Student: The target is the cyclophilin-like domain-containing protein from the Bacteroidota/Chlorobiota group, and the binder is a nanobody, each chain numbered sequentially from its first residue.
Target sequence: MTLISILMPFMMGVMSFLHPATVQTDQKITEKMATNGSKIEGTITAGSETFTVIYQDNPTAKSLLDQMPFTTELEDYAGIEKIFYPDPALSTKDAPEGAEASKGDVMYYAPWGDVAIFYKDFRYAKGLIPIAHIEDISGFVEALASTNTATFDIQN
Starting binder, our first baseline: QVQLQESGGGLVQAGGSLRLSCAASGYTVRDYVNGWYRQAPGKEREFVAAIRRIDKTKYADSVKGRFTISRDNAKNTVYLQMNSLKPEDTAVYYCAAKDIYGEDFDYWGQGTQVTVSS

Predicted structure:
Amino acid sequence: MTLISILMPFMMGVMSFLHPATVQTDQKITEKMATNGSKIEGTITAGSETFTVIYQDNPTAKSLLDQMPFTTELEDYAGIEKIFYPDPALSTKDAPEGAEASKGDVMYYAPWGDVAIFYKDFRYAKGLIPIAHIEDISGFVEALASTNTATFDIQN
Amino acid sequence: QVQLQESGGGLVQAGGSLRLSCAASGYTVRDYVNGWYRQAPGKEREFVAAIRRIDKTKYADSVKGRFTISRDNAKNTVYLQMNSLKPEDTAVYYCAAKDIYGEDFDYWGQGTQVTVSS
């Protein structure tokens, strides 16, 4: 009855997830993690660049994670976000009435069924549902200058 | 200043077709939700069709399969192709626009009359 089950993949994920070396301020990162419990780490790959994405523990985020891996085209809206349409549509179970977005936030907009990746702050909007955060949003947007497609996957 | 100007309305026989145009200025149609509403005399204004980025569309059940919303981003113009027209399609047709996250359409045209005779 070896403790191999305490294994490298889980230990690596926990280490990465719990490591305080994120680029955000310690207070915001701590508050975000404390309010959302355990979060799943994923990736977005654009061209040859791969970016870390931290998913919230909610039904909407889970329904997107269940579709991975997938590749999609991203389209710019108004110079503040990149969007795509998941198929099938994401769950809105237990979703808040709305939310505001910070730079790097990944949100589901239930009225139209699109996922929006904000690279600038955005005001509160009814129907926005938080699902994830991209750690290096500036790098991600720069990578999209040479491609308009991205591959989403769960980090193993 | 945002302006929306409809054209292409008129009188048509039942079973006929019309194409409405909505010329927009003061905003970029590609970056907004663009839509068509209609209002018959004595009735409330009702939703007809909407389009947003990546040509995602919505239609009222009463017009599905007969009407097609589209746009030409280079001309900053939204279209409504109306086929198999019925007398109950008679109304003033309005084009409208809103921010993607807006609850209501904020910008409206003056309307164009469509009359379908039997």
């Amino acid at each position: 009855m070896t403790l191999i089950s305490i294994l490298m993949p889980f230990m690596m994920g926990v280490m990465s997830f719990l490591h305080p070396a994120t680029v955000q301020t310690d207070q915001k990162i701590t508050e975000k993690m404390a309010t959302n419990g355990s979060k799943i780490e994923g990736t977005i790959t654009a061209g040859s660049e791969t970016f870390t994405v931290i998913y919230q523990d909610n039904p909407t985020a889970k329904s997107l994670l269940d579709q991975m891996p997938f590749t999609t085209e991203l389209e710019d809206y108004a110079g503040i976000e990149k969007i795509f349409y998941p198929d099938p549509a994401l769950s809105t179970k237990d979703a808040p009435e709305g939310a505001e977005a910070s730079k790097g936030d990944v949100m589901y907009y239930a009225p139209w069924g699109d996922v929006a990746i904000f690279y600038k702050d955005f005001r509160y909007a009814k129907g926005l549902i938080p699902i994830a955060h991209i750690e290096d949003i500036s790098g991600f947007v720069e990578a999209l200058a040479s491609t308009n497609t991205a591959t989403f996957d769960i980090q193993n | 200043q945002v302006q929306l100007q409809e054209s292409g309305g008129g009188l048509v026989q039942a079973g006929g077709s019309l194409r409405l145009s909505c010329a927009a200025s003061g905003y970029t149609v590609r970056d907004y939700v663009n839509g068509w509403y209609r209002q018959a005399p004595g009735k409330e204004r009702e939703f007809v069709a909407a389009i947003r980025r990546i040509d995602k569309t919505k239609y009222a059940d009463s017009v599905k399969g007969r009407f097609t919303i589209s746009r030409d981003n280079a001309k900053n113009t939204v279209y409504l192709q109306m086929n198999s027209l019925k007398p109950e399609d008679t109304a003033v047709y309005y084009c409208a626009a809103k921010d993607i996250y807006g609850e209501d359409f904020d910008y409206w045209g003056q309307g164009t009359q469509v009359t379908v005779s039997s």
All the structures and outcomes we discuss are computed; none has been tested in the laboratory. Is it true that I54G, in CDR2, would leave binding to the target unaffected?

Tutor: Yes, predicted binding is essentially unaffected, so the starting design remains the baseline. The model doesn't settle on a placement for that design, so we can't say what the binder's Ile54 does there. In the variant, Gly54 makes only faint contact with the target's Glu75. The substitution removes a greasy side chain, and with so little contact on view, nothing explains why the change evens out.

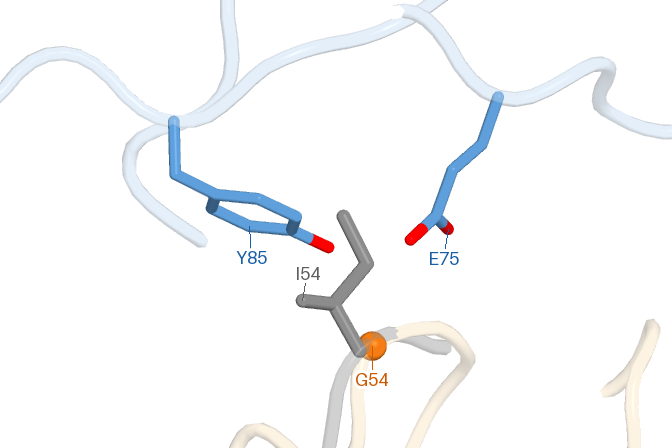
Close-up of I54G, with the old binder laid onto the new pose: old side chain gray, new residue orange, and target residues Glu75 and Tyr85 blue. Only one of the repeated predictions is pictured each time, with dashes for its possible hydrogen bonds; a bond that most other predictions lack is treated as absent in the text.

Student: Next is D31M, in CDR1, which swaps a negatively charged side chain for a long, flexible, greasy one. Would this variant bind the target weaker than the baseline, or stronger?

Tutor: Weaker, most likely, according to the prediction, and the baseline stays put. Neither the binder's Asp31 nor its replacement Met31 has a dependable position against the target, so there are no contacts to compare. One plausible inference is that the lost charge matters, since methionine can't form the salt bridges or strong hydrogen bonds open to aspartate.

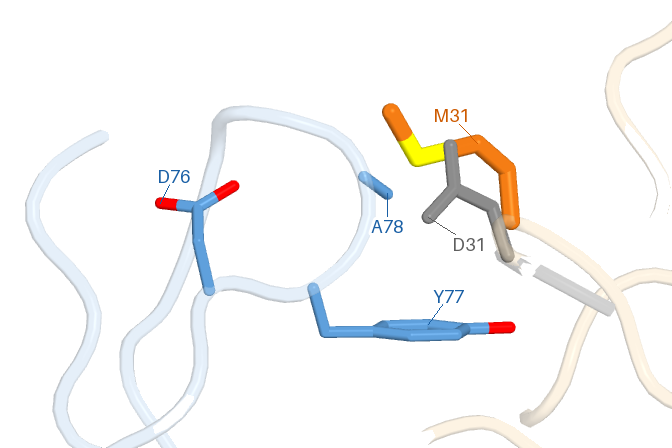
Close-up of D31M, with target residues Asp76, Tyr77 and Ala78.

Student: What about D31L at the same CDR1 position? Leucine is also greasy, but more compact and branched. Would it be a stronger or a weaker candidate for binding the target?

Tutor: Weaker, it seems, in the computed comparison, so the starting design is kept. Again the placement is too uncertain to read contacts for either residue. Leucine lacks aspartate's charge just as methionine does, so the same tentative reason fits both variants.

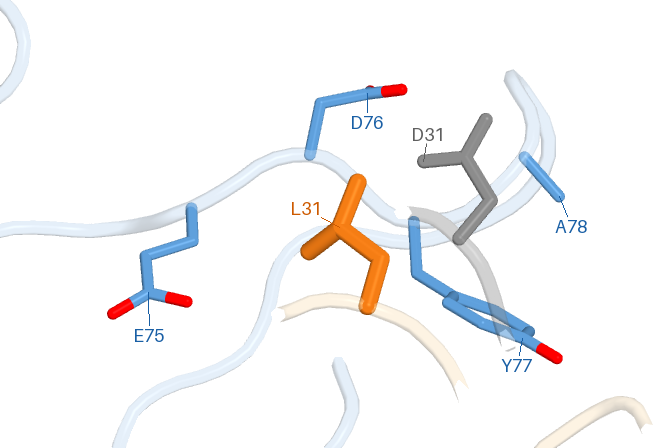
Close-up of D31L, with target residues Glu75, Asp76, Tyr77 and Ala78.

Student: Now A50R, at the start of CDR2. It replaces a tiny, neutral side chain with a long, positively charged one. Is it likely to strengthen binding?

Tutor: No, it probably weakens it, by the same kind of prediction, and the baseline is unchanged. There is no trustworthy contact for the binder's Ala50 or for Arg50. Arginine needs far more room than alanine, so crowding is a reasonable guess, though the structures can't confirm it.

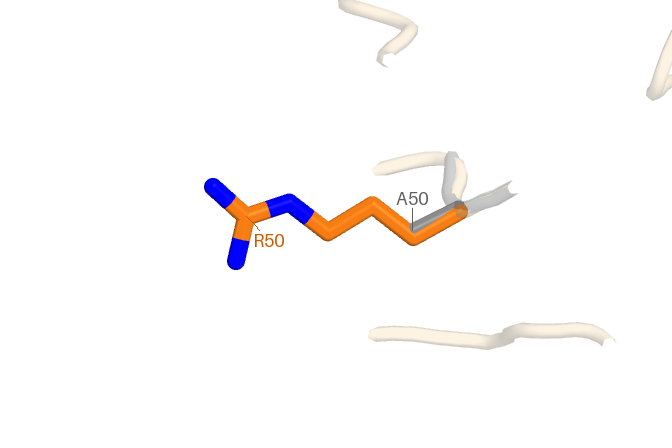
Close-up of A50R, with the old binder laid onto the new pose and no target residue close enough to be drawn.

Student: K58Y sits at the far end of CDR2 and trades lysine's positive charge for an aromatic ring with a hydroxyl. What's the binding outcome?

Tutor: A reduction, as predicted, so we carry on from the starting design. The model gives no reliable position for Lys58 or Tyr58 on the target. What we can say is that the variant gives up a positive charge, and that the tyrosine ring doesn't appear to make up for it.

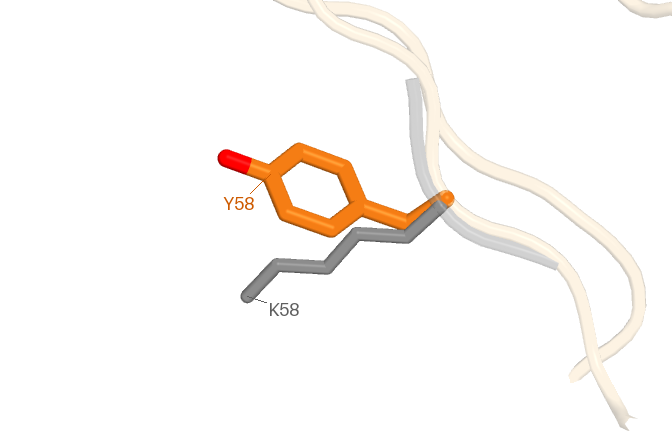
Close-up of K58Y, with the old binder laid onto the new pose and no target residue close enough to be drawn.

Student: On to CDR3 and Y101F, which keeps the aromatic ring and removes only the hydroxyl. Is it true that this would leave binding to the target unaffected?

Tutor: No, binding would drop, the prediction says, and the baseline holds. The contacts of Tyr101 and Phe101 can't be read with any confidence. Because the substitution is so small, the inference is narrow: the hydroxyl probably does something useful, perhaps by hydrogen bonding.

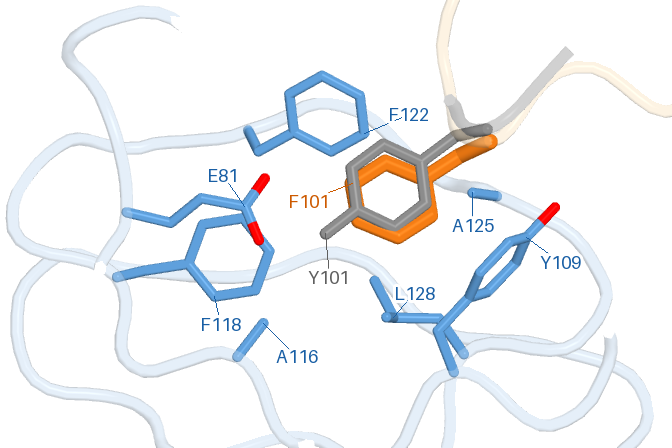
Close-up of Y101F, with target residues Glu81, Tyr109, Ala116, Phe118, Phe122, Ala125 and Leu128.

Student: D99G is in CDR3 too. It deletes a negatively charged side chain and leaves a flexible glycine. Would the variant bind the target weaker than the baseline, or stronger?

Tutor: Weaker, most likely, in the modelled ranking, so Asp99 stays in the baseline. No firm contact is visible before or after. Glycine can offer neither charge nor side-chain hydrogen bonds, and losing those is the likeliest cost.

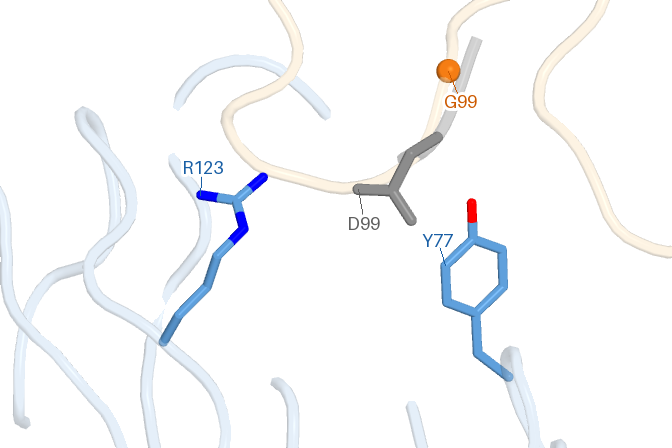
Close-up of D99G, with target residues Tyr77 and Arg123.

Student: Back in CDR2, R52L replaces a long, positively charged side chain with a shorter, greasy one. Would it be a stronger or a weaker candidate for binding the target?

Tutor: Neither; it seems equivalent in the prediction, and the baseline keeps Arg52. That may look odd for the loss of a full charge, but neither residue has a settled place on the target, so the contacts don't explain the result.

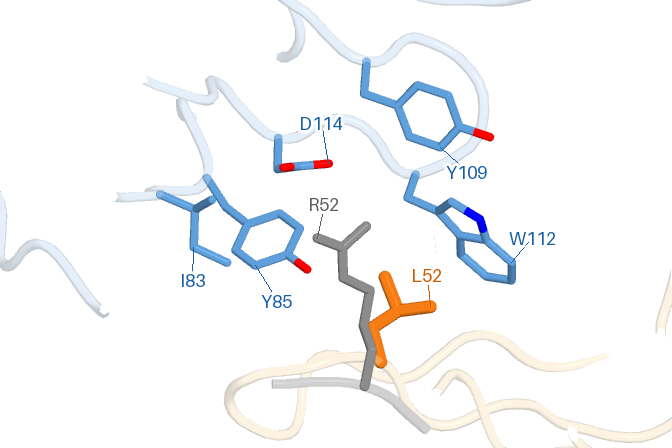
Close-up of R52L, with target residues Ile83, Tyr85, Tyr109, Trp112 and Asp114.

Student: This variant makes two substitutions together, D31L in CDR1 and I54L in CDR2. Is the pair likely to strengthen binding?

Tutor: No, it probably weakens it, on the computed evidence, so neither substitution is carried forward. No contacts can be trusted at either position. D31L was also predicted to be weaker by itself, so it may account for the drop. I54L hasn't been tried alone, and exchanging isoleucine for leucine only reshapes a greasy side chain, so its share is unknown.

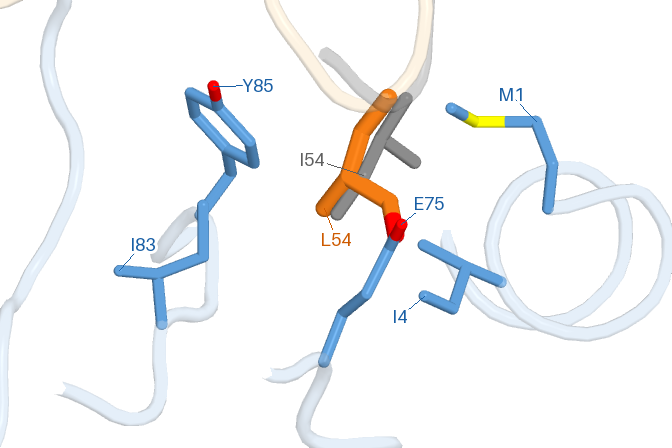
Close-up of I54L from the paired variant, with the old binder laid onto the new pose and target residues Met1, Ile4, Glu75, Ile83 and Tyr85.

Student: Another pair: V33I in CDR1 and I51L in CDR2. Both swap one greasy side chain for another. What's the binding outcome?

Tutor: A reduction, in the prediction, and the starting design remains the baseline. The first substitution adds a little bulk, while the second changes shape at the same size. With no readable contacts and no variant separating the two, we can't assign the loss to either.

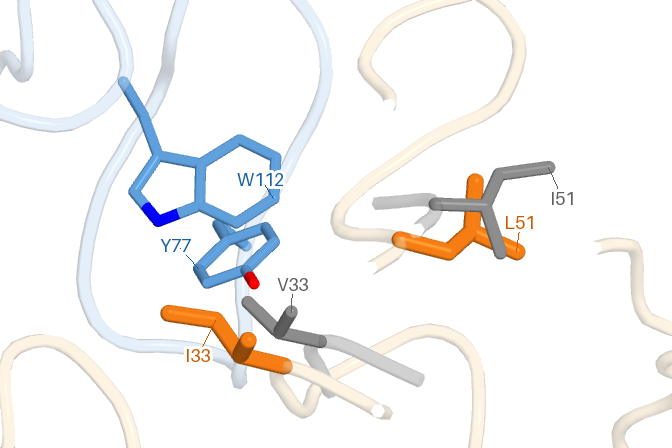
Close-up of V33I and I51L, with target residues Tyr77 and Trp112.

Student: K58F returns to the end of CDR2, this time with a ring that has no hydroxyl. Is it true that it would leave binding to the target unaffected?

Tutor: No, binding would drop, as modelled, so Lys58 stays. The pose is again too uncertain to show what either residue touches. Phenylalanine and tyrosine both remove lysine's positive charge, and both are predicted to be weaker. That fits the idea that the charge is useful here.

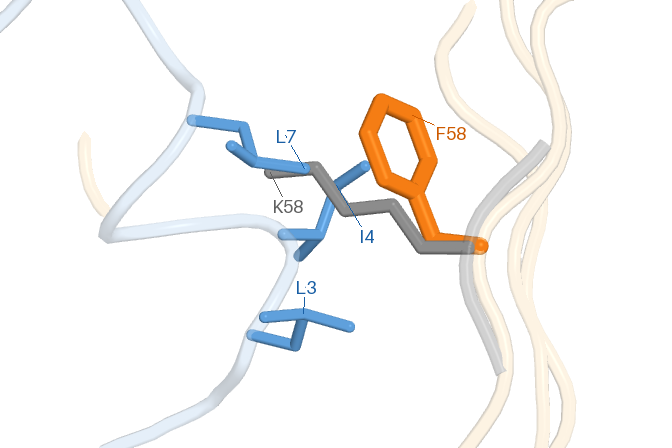
Close-up of K58F, with the old binder laid onto the new pose and target residues Leu3, Ile4 and Leu7.

Student: Y101S goes the other way from Y101F: it keeps a hydroxyl but loses the whole ring. Would that variant bind the target weaker than the baseline, or stronger?

Tutor: Weaker, most likely, the prediction suggests, and the baseline is still the starting design. Contacts remain unreadable, but the two variants complement each other. Removing the hydroxyl and removing the ring both look costly, so tyrosine may be using both parts.

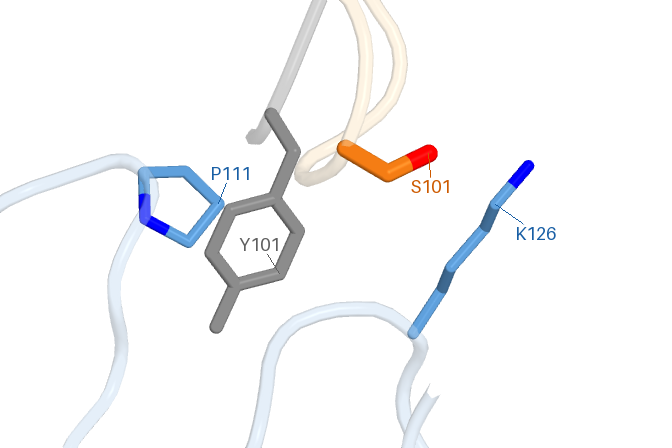
Close-up of Y101S, with the old binder laid onto the new pose and target residues Pro111 and Lys126.

Student: R53S, in the middle of CDR2, replaces a long, positively charged side chain with a small, polar one. Would it be a stronger or a weaker candidate for binding the target?

Tutor: Stronger, it seems, and by a large predicted margin, so this variant becomes the new baseline. Arg53 had no dependable placement, whereas Ser53 can be seen grazing the target's Tyr77 and Tyr85. Such light contact can't account for so large a gain by itself. A fair inference is that the smaller side chain lets the loop sit closer to the target.

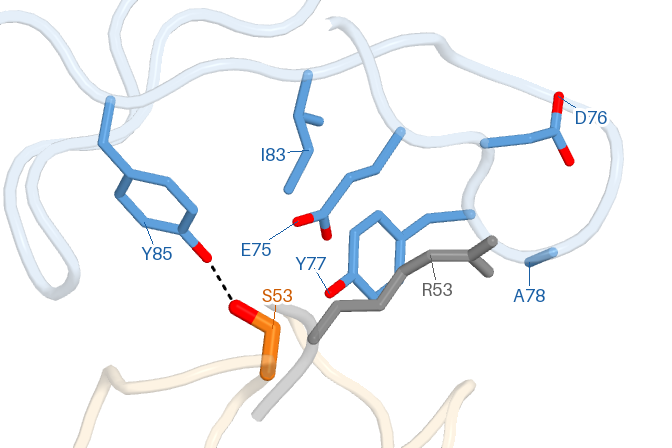
Close-up of R53S, with target residues Glu75, Asp76, Tyr77, Ala78, Ile83 and Tyr85.

Student: Starting from the Ser53 baseline, the next variant combines S53G in CDR2 with F105Y in CDR3. One removes the last of a side chain, and the other adds a hydroxyl to a ring. Is the pair likely to strengthen binding?

Tutor: Yes, likely, by the prediction, and both substitutions enter the baseline. Ser53's light touch on target residues Tyr77 and Tyr85 gives way to a hydrogen bond from Gly53's backbone to Tyr77. Residue 105 has no steady contact with the target in either form. Elsewhere, the binder's Arg52 now packs against Tyr109 and its Glu103 forms a salt bridge with Lys126, while Val33 loses its packing on Trp112. The new contacts fit a gain, but the substitutions arrived together, so neither can claim it.

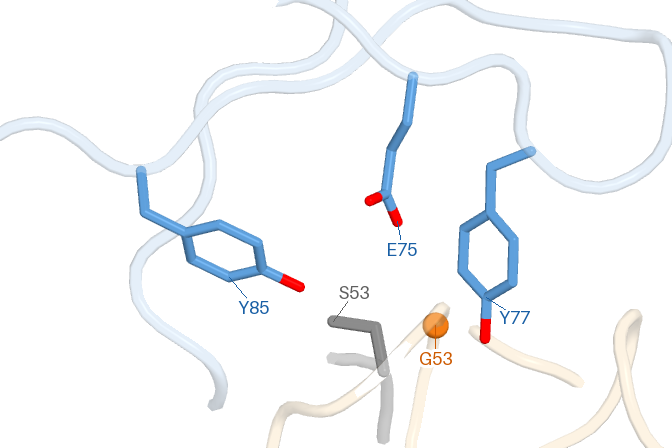
Close-up of S53G, with target residues Glu75, Tyr77 and Tyr85.

Student: With Gly53 and Tyr105 now in the baseline, G102R puts a long, positively charged side chain into CDR3 where there was none. What's the binding outcome?

Tutor: A reduction, as predicted, so Gly102 is retained. Gly102 lightly touches the target's Tyr109 and Arg123; Arg102 brushes only Arg123. Two positive charges side by side tend to repel, which is a likely reason. The variant also loses Gly53's backbone hydrogen bond to Tyr77, although Val33 packs on Trp112 again.

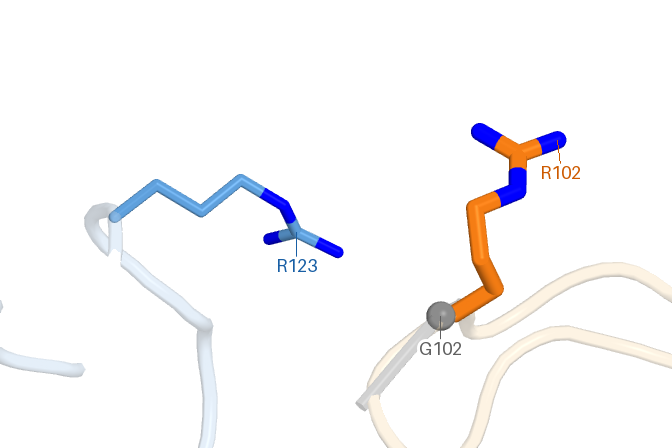
Close-up of G102R, with target residue Arg123.

Student: Y101L is a third substitution at that CDR3 tyrosine. Leucine is greasy but has neither ring nor hydroxyl. Is it true that it would leave binding to the target unaffected?

Tutor: No, binding would drop, the prediction indicates, and the baseline keeps Tyr101. This time we can see the contacts. Tyr101 hydrogen-bonds to the target's Glu81 and packs against Glu81, Tyr109, Phe122, Ala125 and Leu128. Leu101 keeps the greasy packing and adds Phe118, but loses both contacts with Glu81. The neighboring Ile100 picks up packing on Ala78 and Glu81, apparently without making good the loss. The missing hydrogen bond is the likeliest reason, and it suits the earlier Y101F result.

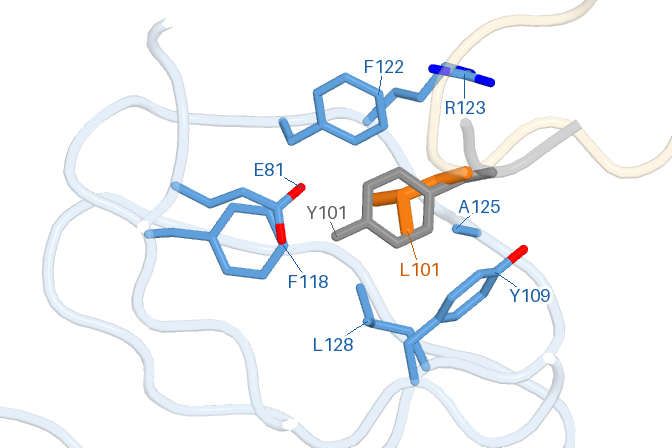
Close-up of Y101L, with target residues Glu81, Tyr109, Phe118, Phe122, Arg123, Ala125 and Leu128.

Student: Let me bring back I54G, now on the baseline with Gly53 and Tyr105. Would this variant bind the target weaker than the baseline, or stronger?

Tutor: Stronger, most likely, in this prediction, so Gly54 joins the baseline. Ile54 packs on the target's Glu75, a poor match for a greasy side chain; Gly54 instead makes a backbone hydrogen bond to Glu75. Other hydrogen bonds appear too: from Asp31's side chain to the backbone of Ala78, from Tyr32's backbone to Tyr77, and from Gly53's backbone to Tyr85. Arg30 loses its hydrogen bond to the backbone of Asp76. The same substitution made no clear difference on the starting design, so its value seems to depend on the surrounding loop.

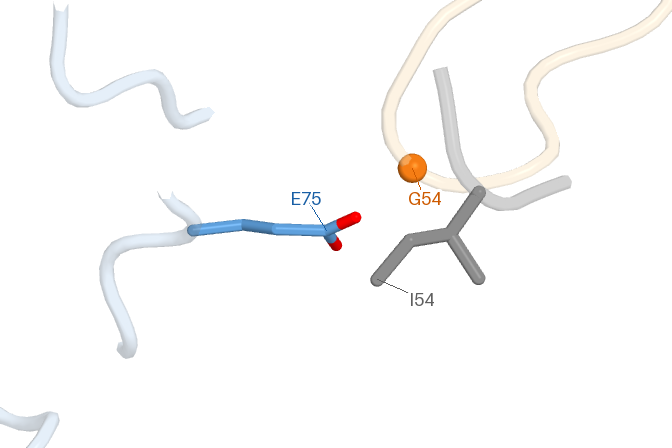
Close-up of I54G on the later baseline, with target residue Glu75.

Student: From that baseline, G54S adds back a small, polar side chain at the same CDR2 position. Would it be a stronger or a weaker candidate for binding the target?

Tutor: Weaker, it seems, and far weaker by prediction, so Gly54 stays. Ser54 still hydrogen-bonds to Glu75, but no longer through its backbone. The hydrogen bonds of Asp31 to Ala78, Tyr32 to Tyr77 and Gly53 to Tyr85 all disappear, while Val33 gains packing on Trp112. Even a small side chain may be too much at this point in the loop, though the size of the drop is more than I can fully explain.

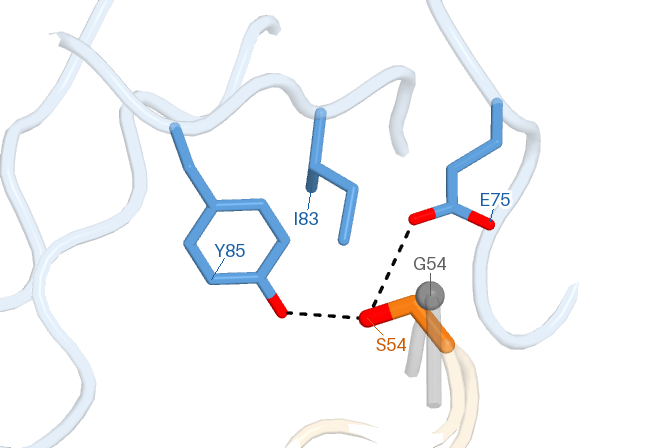
Close-up of G54S, with target residues Glu75, Ile83 and Tyr85.

Student: So which design finishes as the best, and how does it differ from the start?

Tutor: It is the baseline we just kept, with Gly53, Gly54 and Tyr105 in place of Arg53, Ile54 and Phe105. It is predicted to be far better than the starting design, and its modelled interface is now well defined.
Final binder: QVQLQESGGGLVQAGGSLRLSCAASGYTVRDYVNGWYRQAPGKEREFVAAIRGGDKTKYADSVKGRFTISRDNAKNTVYLQMNSLKPEDTAVYYCAAKDIYGEDYDYWGQGTQVTVSS

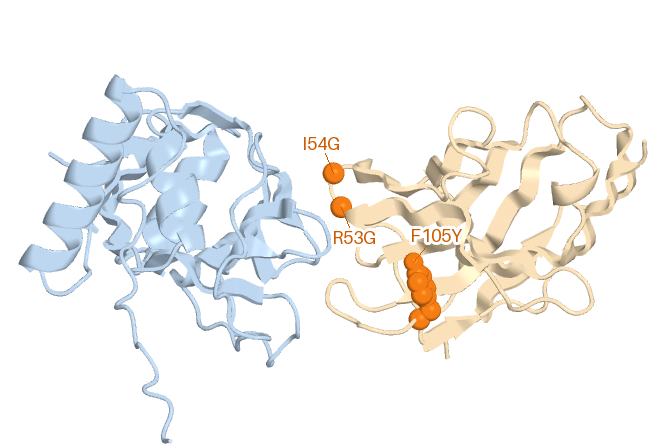
The whole final complex, with the target pale blue, the binder pale orange, and the side chains that differ from the start shown as orange spheres.

Student: What, then, does this target want from a binder?

Tutor: The predictions favor a slim CDR2 tip. Position 53 does better with serine than with arginine, and glycine also serves well there, though it arrived alongside F105Y. At position 54, glycine is favored over isoleucine in the later baseline and strongly over serine. Both glycines use their backbones to hydrogen-bond along the target's Glu75, Tyr77 and Tyr85, so bulky side chains are best avoided here.

In CDR3, the predictions favor tyrosine at position 101. It fills a greasy pocket formed by the target's Tyr109, Phe118, Phe122, Ala125 and Leu128 while hydrogen-bonding to Glu81, and phenylalanine, serine and leucine all look weaker.

Charge matters around the edges. Asp99 forms a salt bridge with the target's Arg123, and losing it is predicted to hurt, as is placing an arginine at position 102 near that same residue. Glu103 pairs with Lys126, although no variant tests it. Asp31 is favored over methionine and leucine, and in the final model it hydrogen-bonds to the backbone of Ala78. Lys58 is favored over both aromatic replacements; it hydrogen-bonds to the backbone of Pro111 and packs on Trp112.

Ala50 also packs on Trp112, and a small residue is favored there over arginine. Arg52 pairs with Asp114 and packs on Tyr77, Tyr109 and Trp112, yet leucine looked equivalent on the starting design, so its importance is uncertain. Positions 33 and 51 are unresolved, because they were changed only together.